The target is a cupin domain-containing protein.

Target sequence: MSNITNVSTDVKTIVGEQLEYPSNPNPMISSSILTIAPGAVTQWMVHPVQPYLYVLEGTLTVEFAADGSRQTFKAGQALLQTRTHWHRGRNDGTTLVRFLSVFVGAKDVPTILHPPSGKIVEESTARADVVRKAPAA

Starting binder sequence: MEFEITEEDVEDVFEFLQQYFEAAKNAYGRATRELLKEAARNYMAKAFGQNLPDEALDYILKKFLEVENGEEEFDAAGILEGLERLR

The predicted pose of the binder on its target:
């Protein structure tokens, strides 16, 4: 006997945007595991294509730039990340945060945009020991 | 309504919108005005620490689309001048 445990079933992102699938003839899914050290934050970003995240470890805090609001996601939870809201990941806890990031996109289409000239600043004053995915072997 | 925008800020938001518009158009076949407006709203709120009124956002999007459609050349100073008239 096998068991199926639902992780997520979503038609809208965490800020209410309607889910869309790419129509590009050259679709491409890309994925990475990101690690955020206790007290650290990521760069500010926005995603022109749809991200899907799954928290592997710790509690991921998503901070939205426009109003400073935050949403939290624990290990075992998934989310459809925003496509229009500037946001960053935070680890406000005391253990590592690790999460899978999957982009449902297309060849030669960027998945992450950062501020063009560093306009979105005020990086956390917390330590920024963000451990990135190991270089591809 | 008070907002403070420089010529450099106009250049930056257009660079962002160009990247976002091209990415969304390439992936989804279109980038709707509503999608671009929400992306611009969130960019301007973070970059300037304030929410621009819808009239200013609509003006920015109008000018952006005119440039993208080849109807106008990009003119940051002229766009800034137009935004200042909305104050």
């Amino acid at each position: 006997m096998s068991n199926i445990t639902n992780v997520s079933t979503d038609v809208k992102t965490i800020v209410g945007e309607q889910l869309e699938y790419p129509s590009n003839p050259n679709p491409m899914i890309s994925s990475s595991i990101l690690t955020i050290a206790p007290g650290a934050v990521t760069q500010w970003m926005v995603h022109p294509v749809q991200p899907y995240l799954y928290v592997l470890e710790g509690t991921l805090t998503v901070e939205f730039a426009a109003d400073g609001s935050r949403q939290t996601f624990k290990a075992g939870q998934a989310l459809l990340q925003t496509r229009t809201h500037w946001h960053r990941g935070r680890n406000d806890g005391t253990t590592l945060v690790r999460f899978l990031s999957v982009f449902v996109g297309a060849k030669d289409v960027p998945t992450i945009l950062h501020p063009p000239s560093g306009k979105i600043v005020e990086e956390s004053t917390a330590r920024a020991d963000v451990v990135r995915k190991a270089p591809a072997a | 309504m008070e907002f403070e925008i420089t010529e450099e800020d106009v250049e930056d938001v257009f660079e962002f919108l160009q990247q976002y518009f091209e990415a969304a158009k390439n992936a989804y076949g279109r980038a709707t005005r509503e999608l671009l407006k929400e992306a611009a709203r969130n960019y301007m709120a973070k970059a300037f620490g304030q929410n621009l009124p819808d009239e200013a956002l609509d003006y920015i999007l109008k000018k952006f689309l005119e440039v993208e459609n080849g109807e106008e050349e990009f003119d940051a100073a002229g766009i800034l001048e137009g935004l200042e008239r909305l104050r």

All structures and binding effects here come from computation rather than experiment.

## Mutant 1: F16L and A27T

In the binder's first helix, F16 rests against target V46 and W86, while A27 touches V109 and forms backbone hydrogen bonds with S23 and N24. Computed binding goes down, so the starting design remains the reference. L16 trades V46 for P116, and T27 keeps the backbone bonds but trades V109 for P22, V49 and G105. Either rearrangement could be responsible.

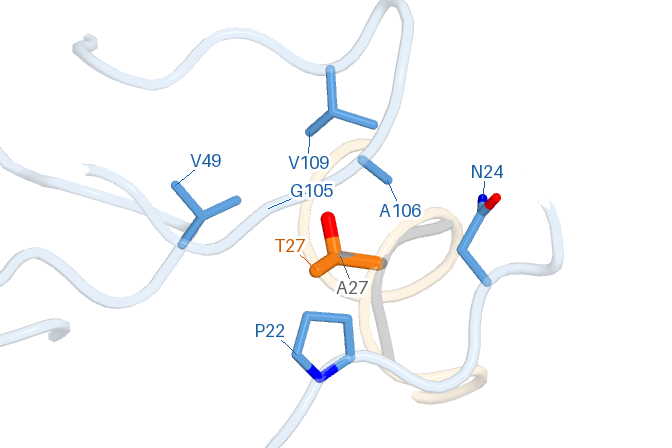
A27T beside target P22, N24, V49 and V109, with the old side chain gray, the new one orange and the target blue. Each close-up shows one of several predicted models, with close polar atoms joined by dashes; the text counts only contacts that most of the models share.

## Mutant 2: Y28M and A39R

Binder Y28 lies among target E20, Y21, P22, V49 and R83 and hydrogen-bonds to S23 and the Q50 backbone. A39, in helix 2, grazes target T84. Computed binding drops sharply, and no reliable binding arrangement emerges. Losing the tyrosine's ring and hydroxyl is a plausible cause, though the long arginine may also crowd the interface.

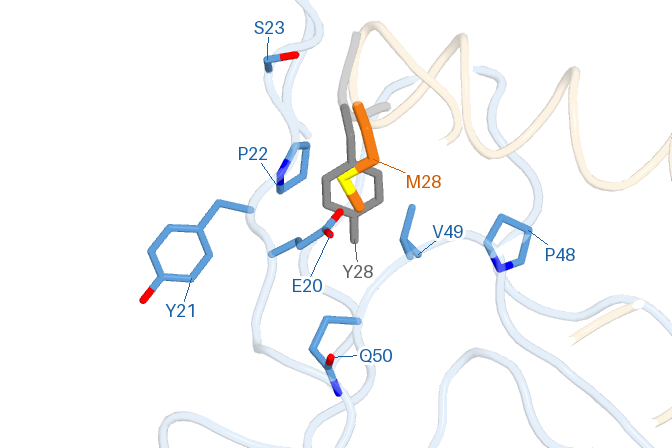
Y28M with target E20, Y21, P22, V49 and Q50.

## Mutant 3: A23V and E38M

Binder A23 sits against target P48 and P110, and binder E38 against T84. The pair is predicted to destabilize the complex severely. The binder's placement becomes too uncertain to read contacts from, although a branched valine may be too bulky beside the prolines.

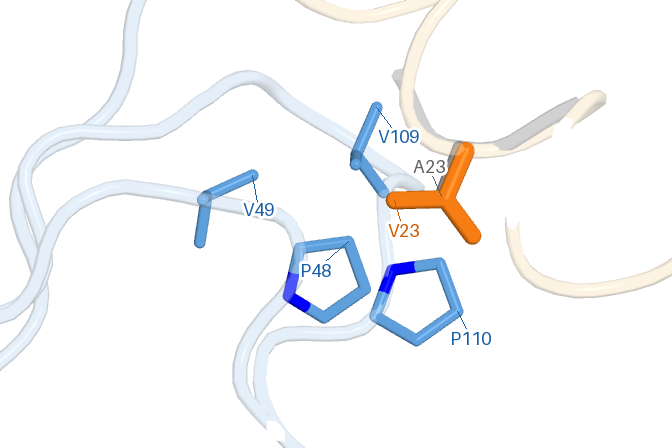
A23V with target P48, V109 and P110.

## Mutant 4: A24W and A45V

Binder A24 just reaches target P48 and R83, and binder A45 touches A66. Computed binding falls steeply. W24 presses against P48, R83 and T84, and V45 retains A66. However, binder Y28 loses V49 and its bond to Q50, and binder Q19 loses L113, suggesting that the added bulk displaces existing contacts.

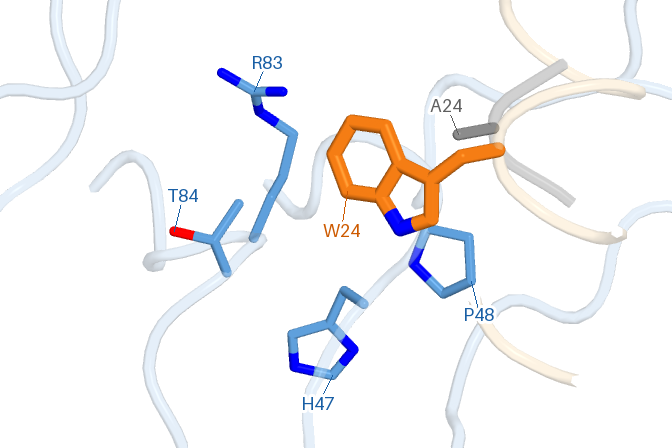
A24W with target H47, P48, R83 and T84.

## Mutant 5: Y20M and R30F

Binder Y20 contacts target P48 and L113 and hydrogen-bonds to the R83 backbone. R30, in a binder loop, forms a salt bridge with target E20. These edits are predicted to destabilize the complex greatly. No dependable model of the interface results, and the missing ring, the missing charge or both could be to blame.

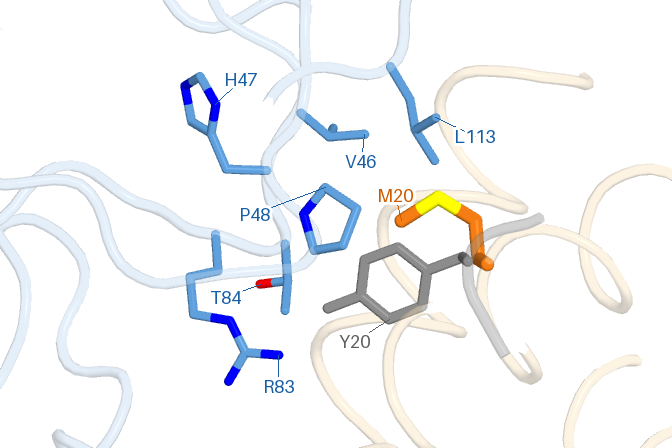
Y20M with target P48, R83 and L113.

## Mutant 6: E8Q and Y20F

Binder E8 forms a salt bridge with target K119, and the hydroxyl of binder Y20 bonds to the R83 backbone. Computed binding goes down. Q8 finds no lasting partner, while F20 keeps P48 and L113 and adds T84 but cannot make the hydrogen bond. The lost polar interactions probably outweigh the added contact.

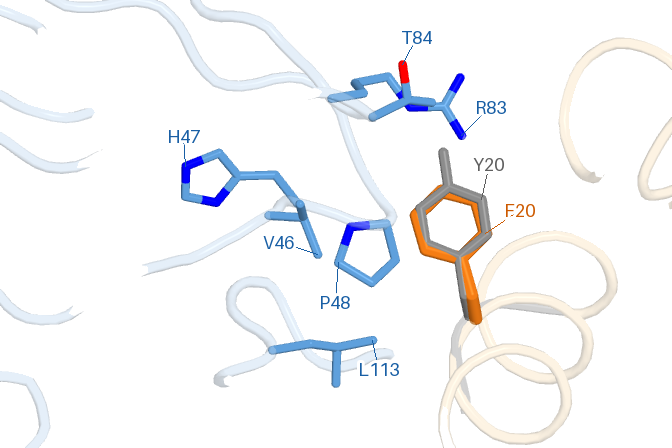
Y20F with target P48, R83, T84 and L113.

## Mutant 7: K46F

Binder K46, in helix 2, lies against target W44, A65 and I120. The edit is predicted to stabilize the complex strongly, and this mutant becomes the reference. F46 keeps W44 and A65, gives up I120 and reaches W86 and P115. Nearby, binder N42 gains a hydrogen bond to the T84 backbone. A phenyl ring likely suits this patch of tryptophans and proline better than a flexible, charged lysine.

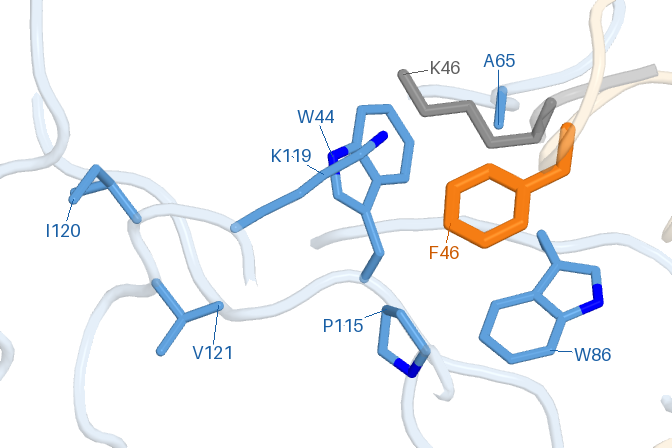
K46F with target W44, A65, W86, P115 and I120.

## Mutant 8: Y20F and Y43F

Both binder tyrosines lose their hydroxyls: Y20 bonds to the target's R83 backbone, and Y43 leans on W86 and P116. Computed binding decreases. F43 keeps the same partners, whereas F20 again adds T84 and loses the R83 bond. That bond is the most visible cost, but the edits are not tested separately here.

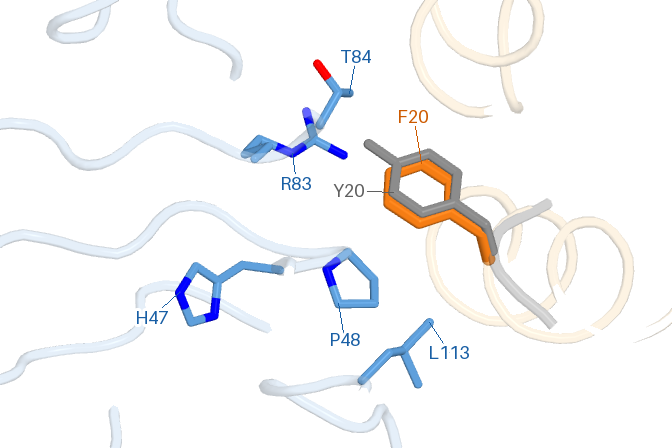
Y20F with target H47, P48, R83, T84 and L113.

## Mutant 9: L35E and A45G

In helix 2, binder L35 touches target R83 and T84, and binder A45 touches A66. The combination is predicted to destabilize the complex. E35 places a negative charge near target E20, G45 has no stable contact, and the binder shifts, with its Y20 losing P48, R83 and L113. Charge repulsion and glycine's tendency to loosen helices may both contribute.

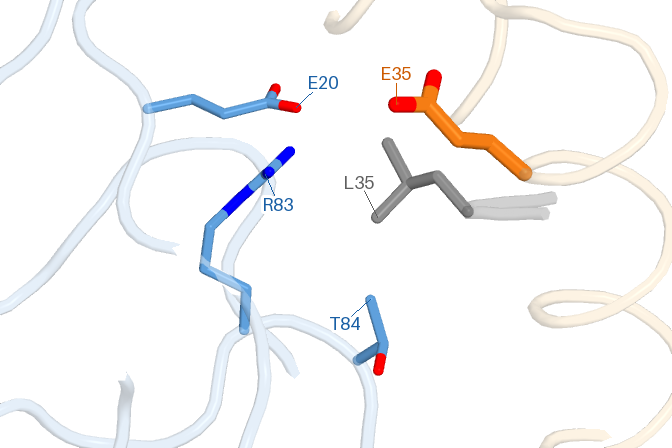
L35E with target E20, R83 and T84.

## Mutant 10: F16V and Y20F

Binder F16 meets target V46 and W86, and one helical turn along, binder Y20 meets P48, L113 and the R83 backbone. Computed binding goes up, and both edits join K46F in the new reference. V16 touches P116, while F20 spreads across target V46, H47, P48, T84 and L113. Binder D12 and E15 gain contact with P116, although backbone bonds to target N24 are lost. The smaller valine may give the neighboring ring room to settle.

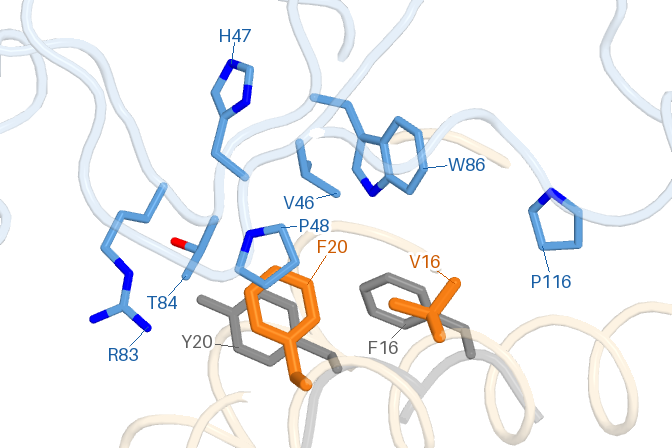
Y20F and F16V with target V46, H47, P48, T84, W86 and P116.

## Mutant 11: K62S

Binder K62, in helix 3, has no persistent contact with the target. Computed binding is essentially unchanged, and the reference stays. S62 makes no such contact either, as expected away from the interface. A salt bridge appears between binder D9 and target K119 without evident benefit.

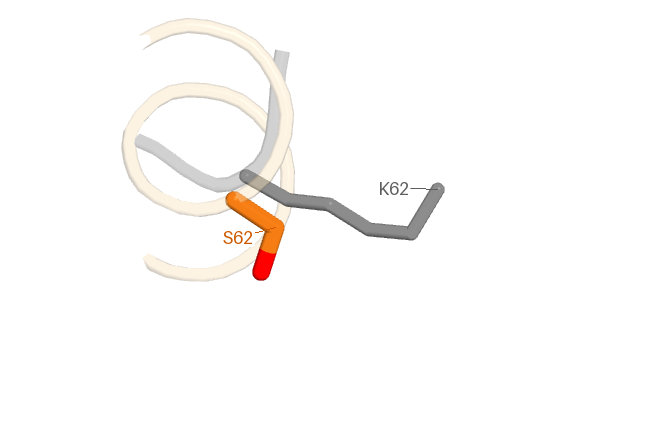
K62S, with no target residue near enough to show.

## Mutant 12: Y28A and G49S

Binder Y28 contacts target E20, Y21, P22, V49 and R83 and bonds to the Q50 backbone. G49, in a binder loop, brushes target A66. A large drop in computed binding follows. Neither new residue holds on to the target, and the binder moves. Together with mutant 2, this suggests that Y28 is an anchor, although both mutants carry a second edit.

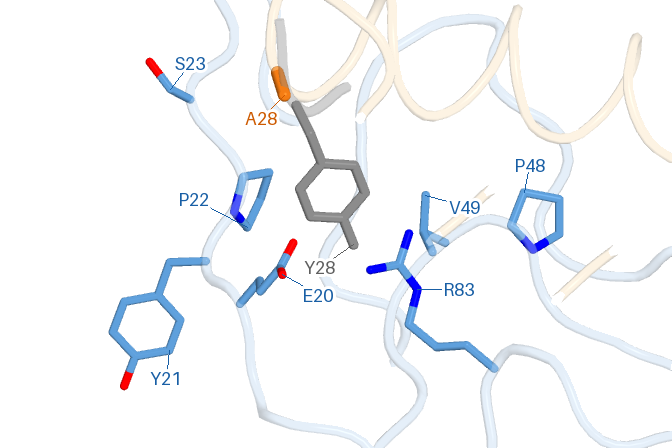
Y28A with target E20, Y21, P22, V49 and R83.

## Mutant 13: Q19Y and F20N

Binder Q19 touches target L113, and binder F20 covers V46, H47, P48, T84 and L113. The edits are predicted to destabilize the complex heavily. Y19 retains L113, but N20 only skims it, and binder Y28 loses its bond to Q50. A small polar amide probably leaves this largely nonpolar site unfilled.

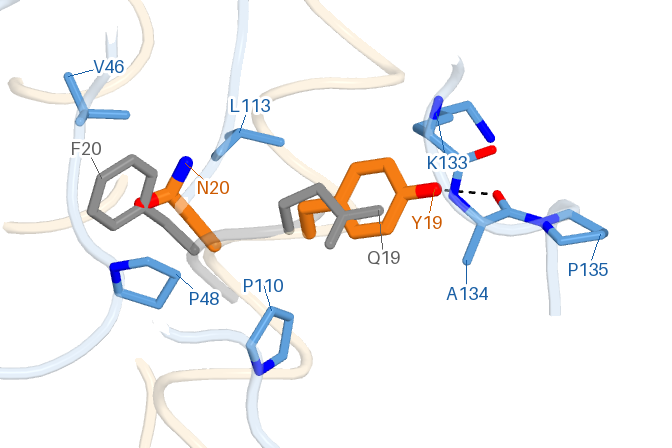
F20N and Q19Y with target V46, P48, P110 and L113.

## Mutant 14: D12T and F20Y

Binder D12 rests on target P116, and binder F20 occupies the site around P48. Computed binding declines. T12 still touches P116, while Y20 recovers the R83 hydrogen bond but loses H47. The hydroxyl may hold the ring in a less favorable position when V16 is present, or the cost may come from removing the aspartate.

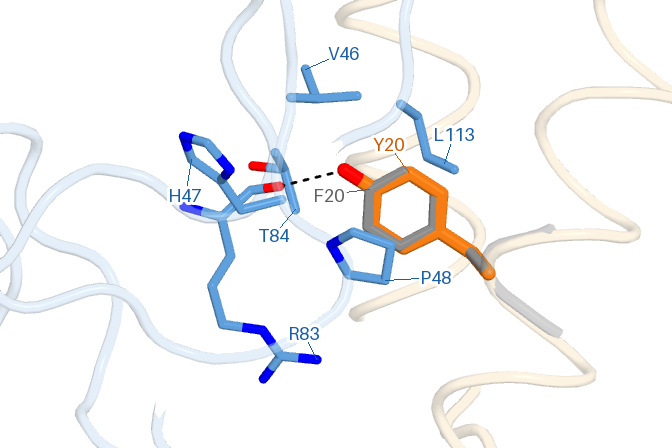
F20Y with target V46, H47, P48, R83 and T84.

## Mutant 15: Q19Y and F20I

Binder Q19, beside target L113, again becomes tyrosine, and binder F20, spanning V46, H47, P48, T84 and L113, becomes isoleucine. Computed binding goes down. Y19 keeps L113, but I20 makes only a glancing contact with P48. The loss is smaller than with asparagine in the same background, suggesting that nonpolar character helps, though isoleucine lacks the ring's reach.

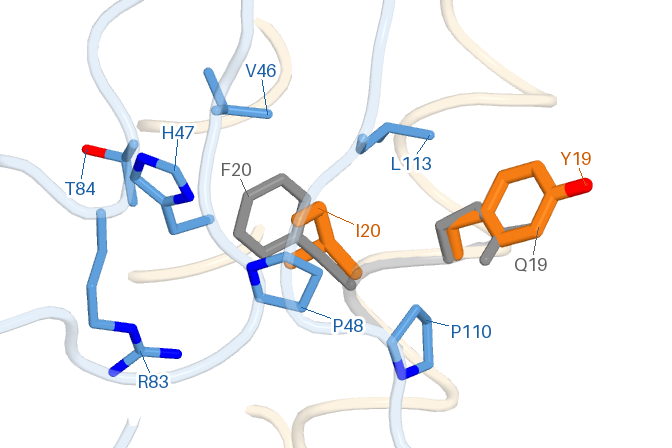
F20I and Q19Y with target V46, H47, P48, T84 and L113.

## Mutant 16: N42Q

Binder N42 touches target T84 and H85 and hydrogen-bonds to T84, including its backbone. The edit is predicted to leave the complex about as stable as before, and it is not carried forward. Q42 touches the same residues but bonds to H85 instead, so the longer amide seems to make an even trade.

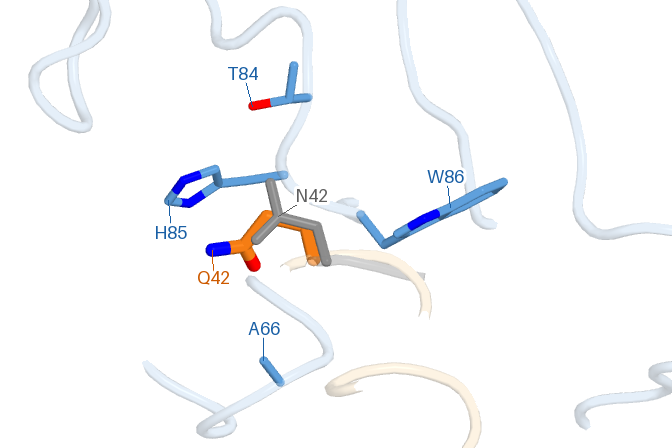
N42Q with target T84, H85 and W86.

## Mutant 17: V16F

Binder V16, which touches target P116, returns to the original phenylalanine. Computed binding goes down sharply. F16 regains target V46 and W86, and backbone bonds to N24 return, but binder D12 and E15 lose P116 and Q19 loses L113. This single edit shows that the prediction favors valine when F20 is present, perhaps because a second ring keeps this part of helix 1 from lying close to the target. It may also explain why Y20F brings no gain in mutants 6 and 8, which both retain F16.

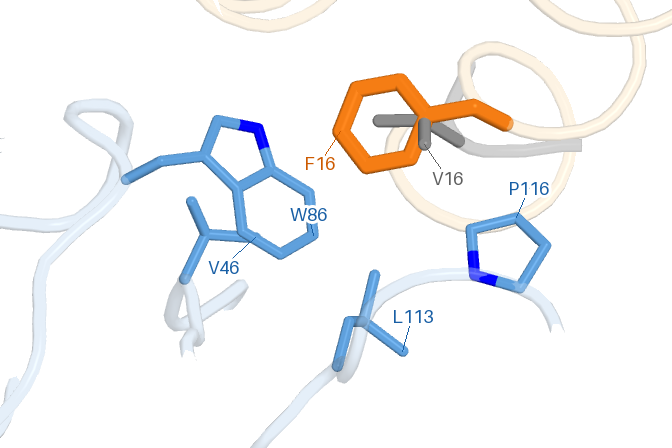
V16F with target V46, W86, L113 and P116.

## The resulting design

The best design is mutant 10, carrying F16V, Y20F and K46F. Its computed binding is far above that of the start, and its interface is predicted with confidence.

Final binder sequence: MEFEITEEDVEDVFEVLQQFFEAAKNAYGRATRELLKEAARNYMAFAFGQNLPDEALDYILKKFLEVENGEEEFDAAGILEGLERLR

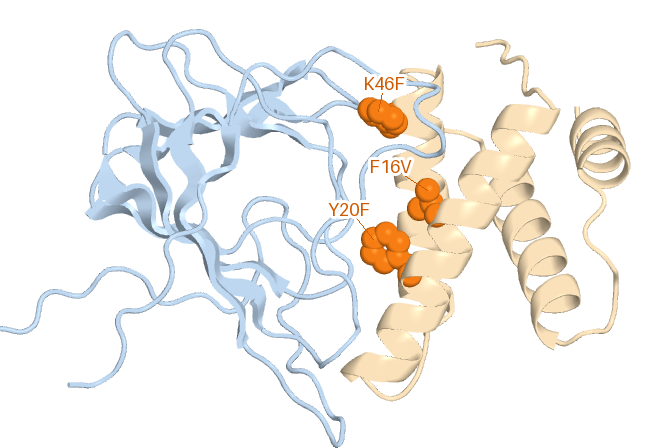
The final complex, with the target pale blue, the binder pale orange and the side chains that differ from the start as orange spheres.

## What this target wants

The predictions favor aromatic side chains at three binder positions: phenylalanine at 46 against target W44, A65, W86 and P115; phenylalanine at 20 over target V46, H47, P48, T84 and L113; and tyrosine at 28, against target E20 to P22 and bonded to the Q50 backbone. F20 is favored together with a small valine at 16, which joins binder D12, E15 and Y43 around target P116. Either amide serves at binder position 42 beside target T84 and H85, and binder A27 supplies backbone bonds to target S23 and N24.

The clearest thing to avoid is phenylalanine at both 16 and 20. Evidence from paired edits, which is less certain, also argues against nonaromatic residues at 20 or 28, extra bulk at 23 or 24, and a negative charge at binder position 35 near target E20.